Substitutions in a nanobody designed against the acetolactate synthase 2 small subunit

The target is the acetolactate synthase 2 small subunit from Gammaproteobacteria.

Target sequence: MMQHQLSIRAQSRPEMLERVLRVVRHRGFQVSSMHMVSALNTDNITIELTVTSQRPVSLLSSQLSKLMGVSCVEIQQ

Starting nanobody, numbered sequentially along the chain: QVQLVESGGGLVQAGDSLRLSCAASGLTSSIKNMGWFRQAPGREREFVASIYLSDGETYGTDSVKGRFAISRDNAKNTMYLQMNSLKPEDTAVYYCAASERRFTALKYDYWGQGTQVTVSS

In silico complex, binder last:
């Protein structure tokens, strides 16, 4: 099991966190921690995830980047 | 080397405003994010607000939303925290911090020594 940290910038929509977590689950990743913070001057949020899987995290970041309303996905080393 | 020095703390009454400053020197291009944390006695240090250096977008916790604003003067390498409508629960040592990570409220690499803010009722 490899542990990875991702940071996601996305639009603040009611379903955004649900959609992100659904992708994480469907791609075979487990979430070990999550932190979400709202932008003060825009309608954006950040979601910081720690995930575990035997699969390459690049598969997850690629799929998250395709979600409508997601503007940036960064894999933390 | 990155150095961060906070100033502007003090003793004020509930409802008052304060503006904190963080003077930064030695910032490298690897620094992506700056922020403010606070620590009250007997509590863990907690995230307050941050500003992303590339686009100036700001983030903050729910407890300060609408009351605090973070900004930066790039010419002076100074970050500010404008604190309005202060409450006794805002009493803490406030720390300036910098991170090589974008979009983080969790992991900061460089820290100042802190400035005390005390809000009396």
């Amino acid at each position: 099991m490899m542990q990875h940290q991702l940071s996601i910038r996305a639009q603040s929509r009611p379903e955004m966190l649900e959609r992100v977590l659904r992708v994480v689950r469907h791609r075979g990743f487990q979430v070990s921690s999550m932190h979400m913070v709202s932008a003060l001057n825009t309608d954006n949020i950040t979601i910081e995830l720690t995930v575990t899987s035997q699969r390459p995290v690049s598969l997850l970041s690629s799929q998250l980047s395709k979600l409508m309303g997601v503007s940036c996905v960064e894999i933390q080393q | 080397q990155v150095q961060l020095v906070e100033s502007g703390g003090g003793l004020v009454q509930a409802g008052d405003s304060l503006r904190l400053s963080c003077a930064a020197s030695g910032l490298t291009s690897s620094i992506k994010n700056m922020g403010w944390f606070r620590q009250a006695p007997g509590r863990e240090r907690e995230f307050v607000a941050s500003i992303y250096l590339s686009d100036g977008e700001t983030y903050g916790t729910d407890s300060v939303k609408g009351r605090f604003a973070i900004s930066r003067d790039n010419a002076k390498n100074t970050m500010y925290l404008q604190m309005n409508s202060l409450k006794p629960e805002d009493t803490a040592v406030y720390y300036c911090a910098a991170s090589e990570r974008r979009f983080t409220a969790l992991k900061y690499d460089y820290w100042g020594q802190g400035t005390q803010v005390t809000v009396s009722s």

None of these binders has been made or tested, so all structures and binding effects are computed predictions.

The first candidate carries T58I in CDR2, where threonine packs against target L40 and forms backbone hydrogen bonds with L40 and N41. Introducing T58I is predicted to leave binding intact. Isoleucine keeps these bonds, presumably because they belong to the main chain, and adds packing on N41. The starting design remains the parent, the best design so far.

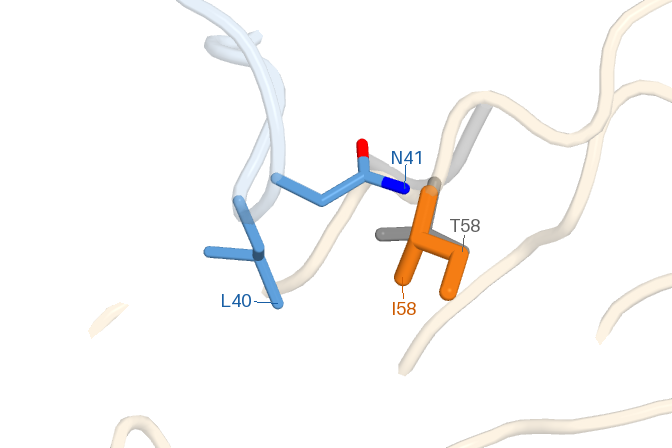
T58I beside target L40 and N41, with the old side chain gray, the new one orange and target residues blue. Throughout, dashed lines are the polar contacts of just the one model drawn; the description keeps to bonds found in a majority of the models.

Y59R replaces a CDR2 tyrosine that lies across target V37, S38, A39, I45 and T46. The variant shows reduced binding in the model and is discarded. No reliable bound arrangement emerges. A flexible, charged arginine is probably a poor substitute for a ring on this largely nonpolar patch.

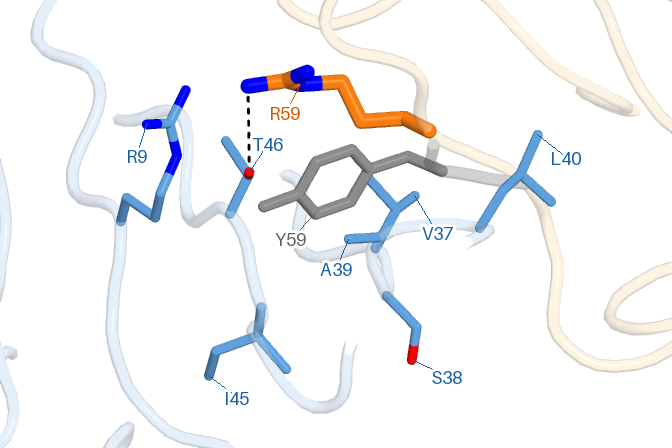
Y59R with target R9, V37 to L40, I45 and T46.

D55S/Y59H changes the same tyrosine along with a CDR2 aspartate that forms a salt bridge with target R9. In predicted binding, this is neither a gain nor a loss, and the parent stays. S55 makes no lasting contact, while H59 packs on target V37, S38 and T46 and hydrogen-bonds to T46. The salt bridge appears dispensable here, and a smaller ring tolerable.

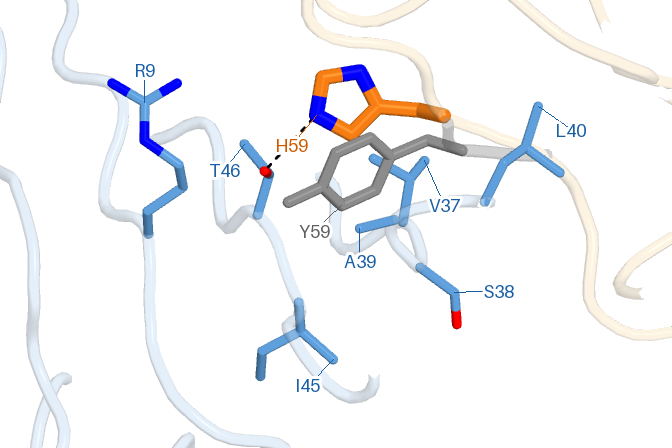
Y59H with target R9, V37 to L40, I45 and T46.

Y52F/F103I alters a CDR2 tyrosine that only grazes target R9 and T46, and a CDR3 phenylalanine that packs on target S7, R9 and C72, with a backbone bond to S7. This candidate is predicted to bind better and becomes the parent. F52 now rests on R9, but I103 touches only target Q76 in this model. The contacts do not explain the gain, and neither substitution can be credited alone.

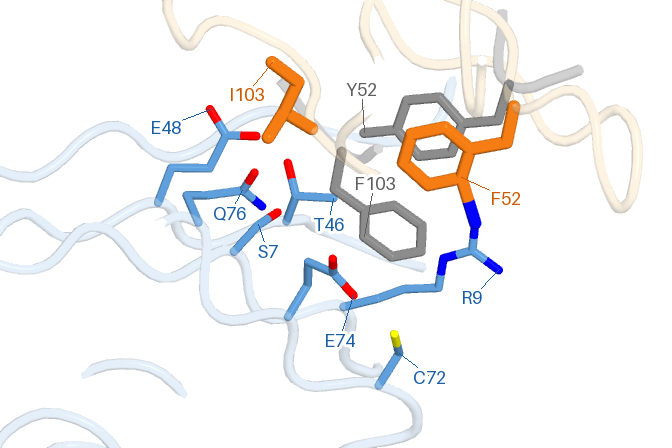
Y52F/F103I with target S7, R9, T46, C72 and Q76.

T104I/A105L changes two CDR3 residues whose backbones bond to target E48. T104 also packs on target V37 and T46 and hydrogen-bonds to T46 and E48, while A105 touches target H35. After these substitutions the computed affinity is lower, and both are dropped. The backbone bonds survive and L105 gains packing, but I104 lacks the side-chain hydrogen bonds. Losing a hydroxyl beside the charged E48 is a plausible cause, although leucine may contribute.

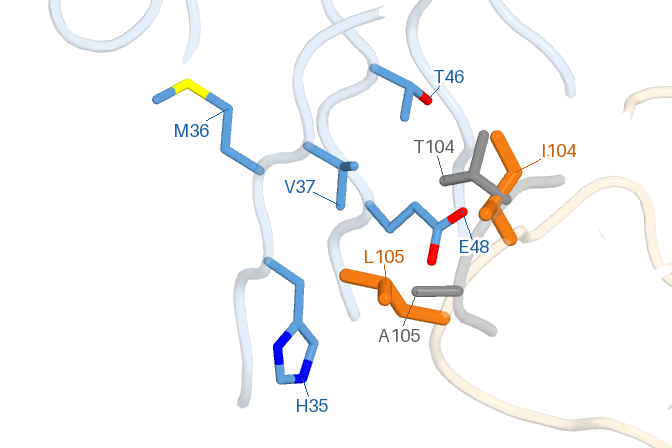
T104I/A105L with target H35, V37, T46 and E48.

A105V changes only the alanine next to target H35 and E48. Its predicted affinity exceeds that of the parent, so it is carried forward. V105 keeps the backbone bond to E48 without gaining contacts, while CDR2 trades several contacts for others at target N41 and T42. The branched side chain may steady CDR3, but the contacts give no clear reason.

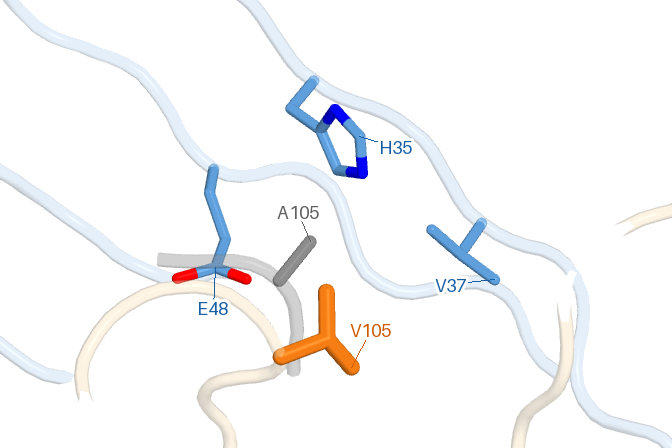
A105V with target H35, V37 and E48.

Y59F/K107I removes the hydroxyl from the ring covering target V37 to A39, I45 and T46, and replaces a CDR3 lysine that scarcely reaches target Q5 and Q76. Introducing the pair is predicted to raise binding, and it becomes the parent. F59 extends its packing to target R9 and N44, and I107 settles against Q5 and Q76. Closer nonpolar packing at either position could account for the gain.

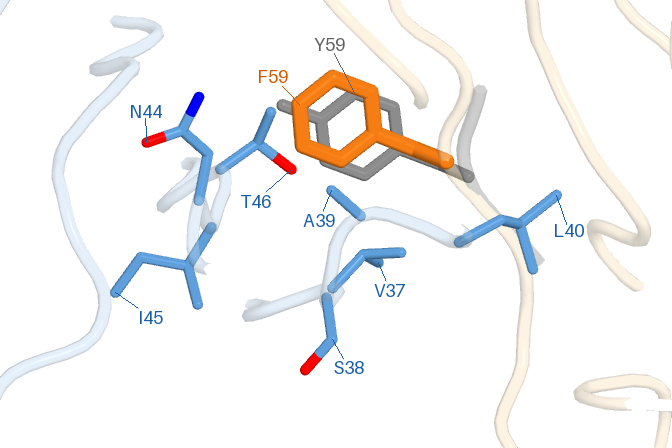
Y59F with target V37 to L40 and N44 to T46.

I103F/T104S acts on CDR3, where I103 now packs on target S7, I8, R9, C72 and E74, and T104 hydrogen-bonds to target E48. The variant shows reduced predicted binding and is set aside. Serine keeps the E48 bond, but F103 retains only C72 and E74. The ring probably fits less well than isoleucine between the two target strands.

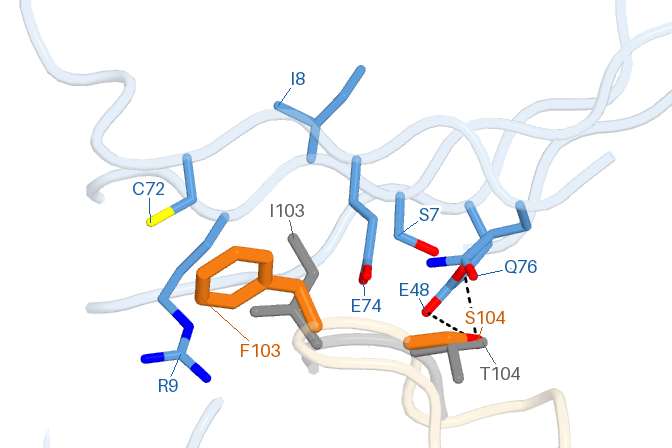
I103F/T104S with target S7 to R9, E48, C72 and E74.

T58I/T104S combines substitutions at the threonine on target L40 and N41 and the threonine bonded to target E48. In modelled binding this is an improvement, and both are retained. I58 adds packing on N41, S104 preserves its hydrogen bond, and I103 gains a backbone bond to target R9, although D55 loses its salt bridge. T58I alone was neutral in an earlier parent, so the credit cannot be assigned. Serine's acceptability here does point to I103F as the liability in the preceding candidate.

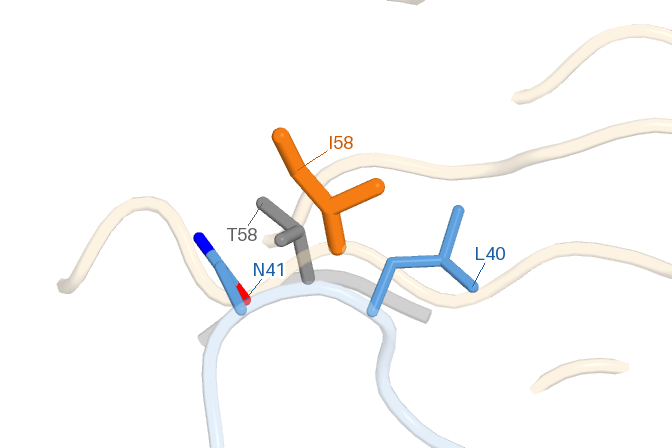
T58I with target L40 and N41.

I103Y replaces an isoleucine that packs on target S7 to R9 and C72 to E74, with backbone bonds to R9 and E74. Relative to the parent, it is predicted to bind worse and is not kept. Tyrosine loses S7, I8, V73 and the backbone bond to R9. As with phenylalanine, a flat ring seems less suited to this site than a branched aliphatic chain.

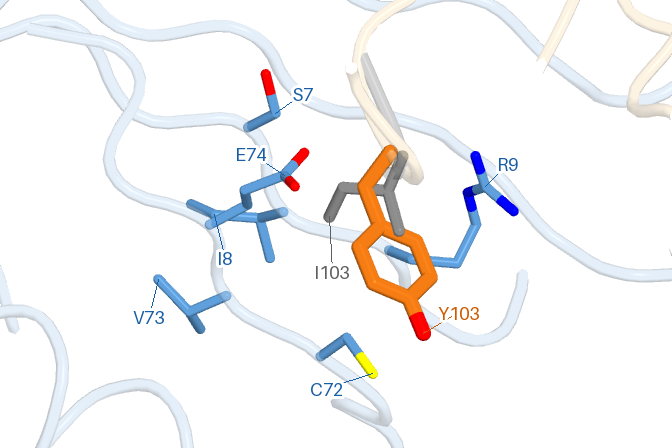
I103Y with target S7 to R9 and C72 to E74.

I103G/S104L changes that same isoleucine and the serine bonded to target E48. The computed affinity is far lower, and the parent stands. The model cannot place this nanobody with confidence. Glycine removes the packing side chain and leucine removes the hydroxyl, so two neighboring anchors are probably lost together.

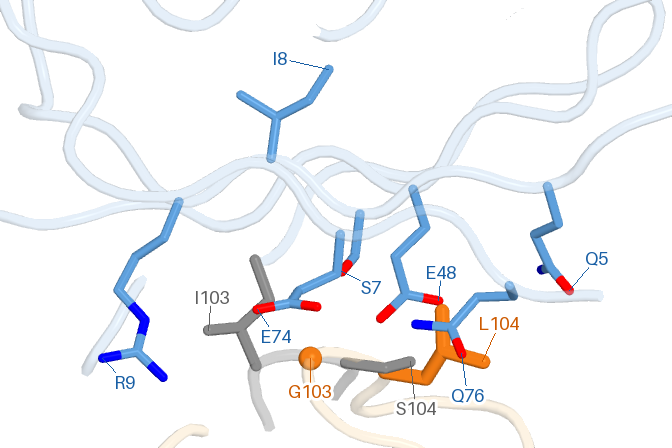
I103G/S104L with target S7 to R9, E48 and E74.

F59Y/L106I alters the ring on target R9, V37 to A39 and I45, and a CDR3 leucine that packs on target H35 and E48, with a backbone bond to E48. Its predicted affinity trails the parent's by a wide margin, and it is discarded. Y59 keeps most of its packing, but I106 loses H35 and the backbone bond, and S104 also lets go of E48. Branching closer to the main chain at 106 may distort the loop.

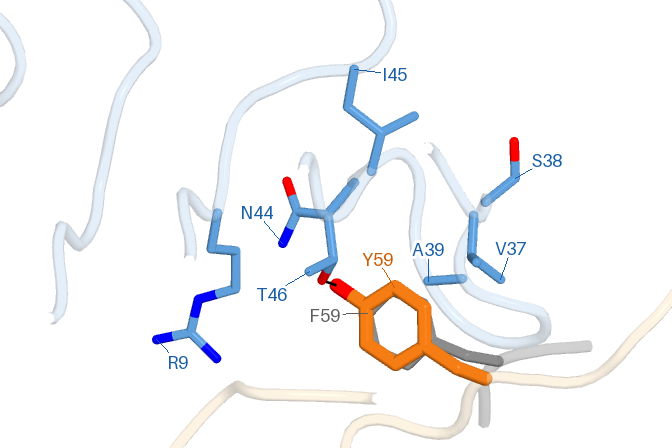
F59Y with target R9, V37 to A39, I45 and T46.

G56L/I103V enlarges a CDR2 glycine whose backbone bonds to target N41 and shortens the isoleucine spanning target S7 to R9 and C72 to E74. Introducing both is expected to lower binding, so the parent stays. L56 keeps the bond but adds no packing, while V103 no longer reaches V73. Either the shorter side chain or the loss of glycine's flexibility could be responsible.

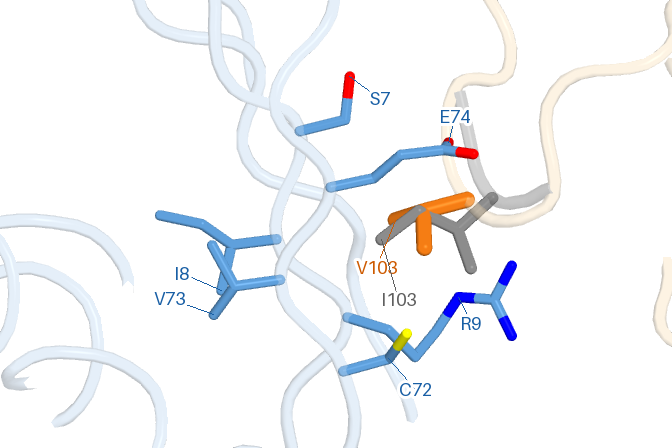
I103V with target S7 to R9 and C72 to E74.

L106Y/I107P replaces the leucine on target H35 and E48 and the isoleucine on target Q76. The variant shows greatly reduced predicted binding and is dropped. No dependable complex is obtained. Tyrosine may be too bulky, or proline may bend CDR3 away from the target.

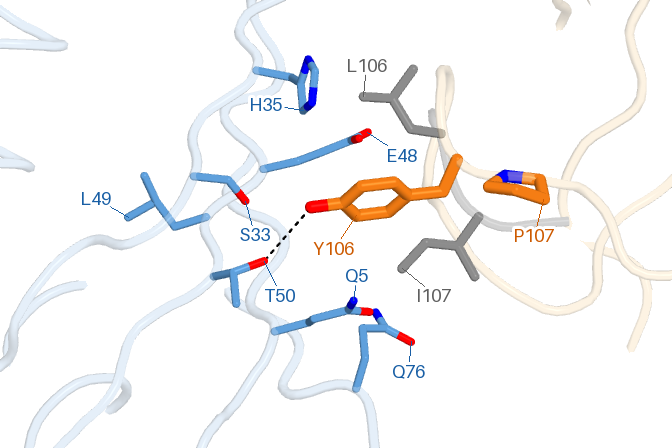
L106Y/I107P with target Q5, H35, E48 and Q76.

F59Y alone restores the hydroxyl to the ring on target R9, V37 to A39 and I45. In predicted binding it is neither a gain nor a loss, and phenylalanine stays. Y59 gives up I45 but hydrogen-bonds to target R9 and T46. This implicates L106I in the large loss with F59Y/L106I, and suggests that K107I supplied much of the gain with Y59F/K107I.

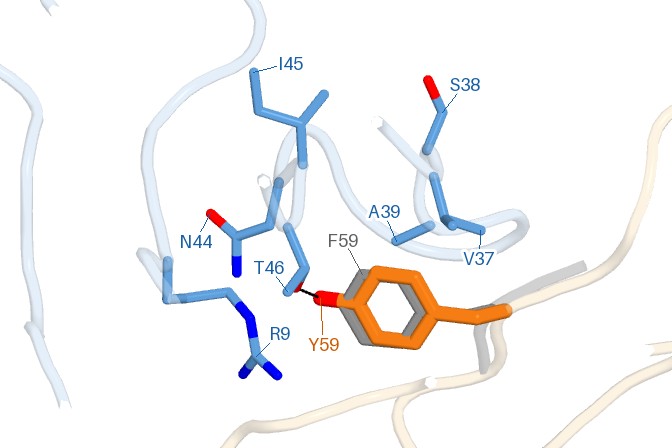
F59Y with target R9, V37 to A39, I45 and T46.

R101Y/R102P replaces two CDR3 arginines. R101 packs on and hydrogen-bonds to target Q76, and the R102 backbone bonds to target E74. This candidate is predicted to bind far worse and is not retained. Both new residues still touch their partners, but the hydrogen bonds disappear. Proline has no amide hydrogen to donate and restricts the backbone, which may contribute alongside the loss of the R101 side chain.

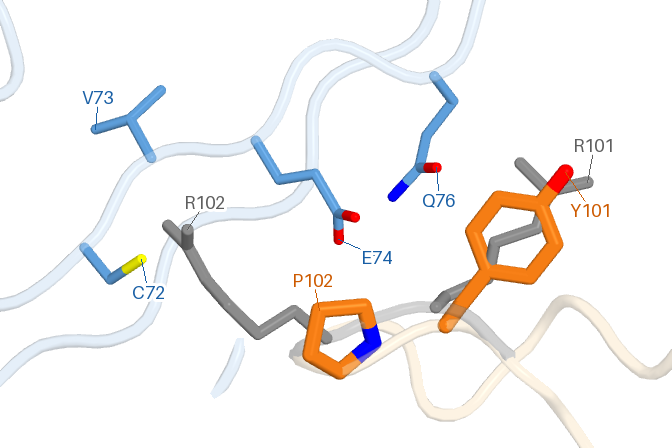
R101Y/R102P with target C72, V73, E74 and Q76.

The best design overall is therefore the T58I/T104S candidate, which carries Y52F/T58I/Y59F/F103I/T104S/A105V/K107I. It is predicted to bind far better than the starting nanobody, with a confidently modelled interface.

Final sequence: QVQLVESGGGLVQAGDSLRLSCAASGLTSSIKNMGWFRQAPGREREFVASIFLSDGEIFGTDSVKGRFAISRDNAKNTMYLQMNSLKPEDTAVYYCAASERRISVLIYDYWGQGTQVTVSS

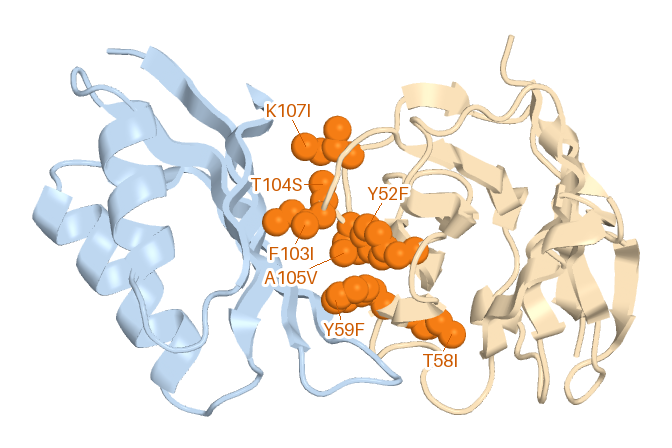
The final complex, with the target pale blue, the binder pale orange and the substituted side chains as orange spheres.

The predictions favor a binder that covers the target's strands with CDR3 and the region around its 39–42 loop with CDR2. In CDR3, they favor isoleucine at 103 across target S7 to R9 and C72 to E74, a small hydroxyl-bearing residue at 104 for target E48, valine at 105, and leucine at 106 against target H35 and E48. Isoleucine at 107 and the hydrogen bonds of R101 and R102 hold target Q76 and E74. In CDR2, they favor an aromatic ring at 59 over target V37 to A39, with backbone bonds from 56 and 58 to the loop. E57 pairs with target R9 but was never varied, whereas the D55 salt bridge seems unnecessary.

The models disfavor arginine at 59 and large rings at 103. Predicted binding also falls in paired changes that shrink 103, place a bulky nonpolar residue at 104, replace L106 or put proline into CDR3, although their individual costs are less certain.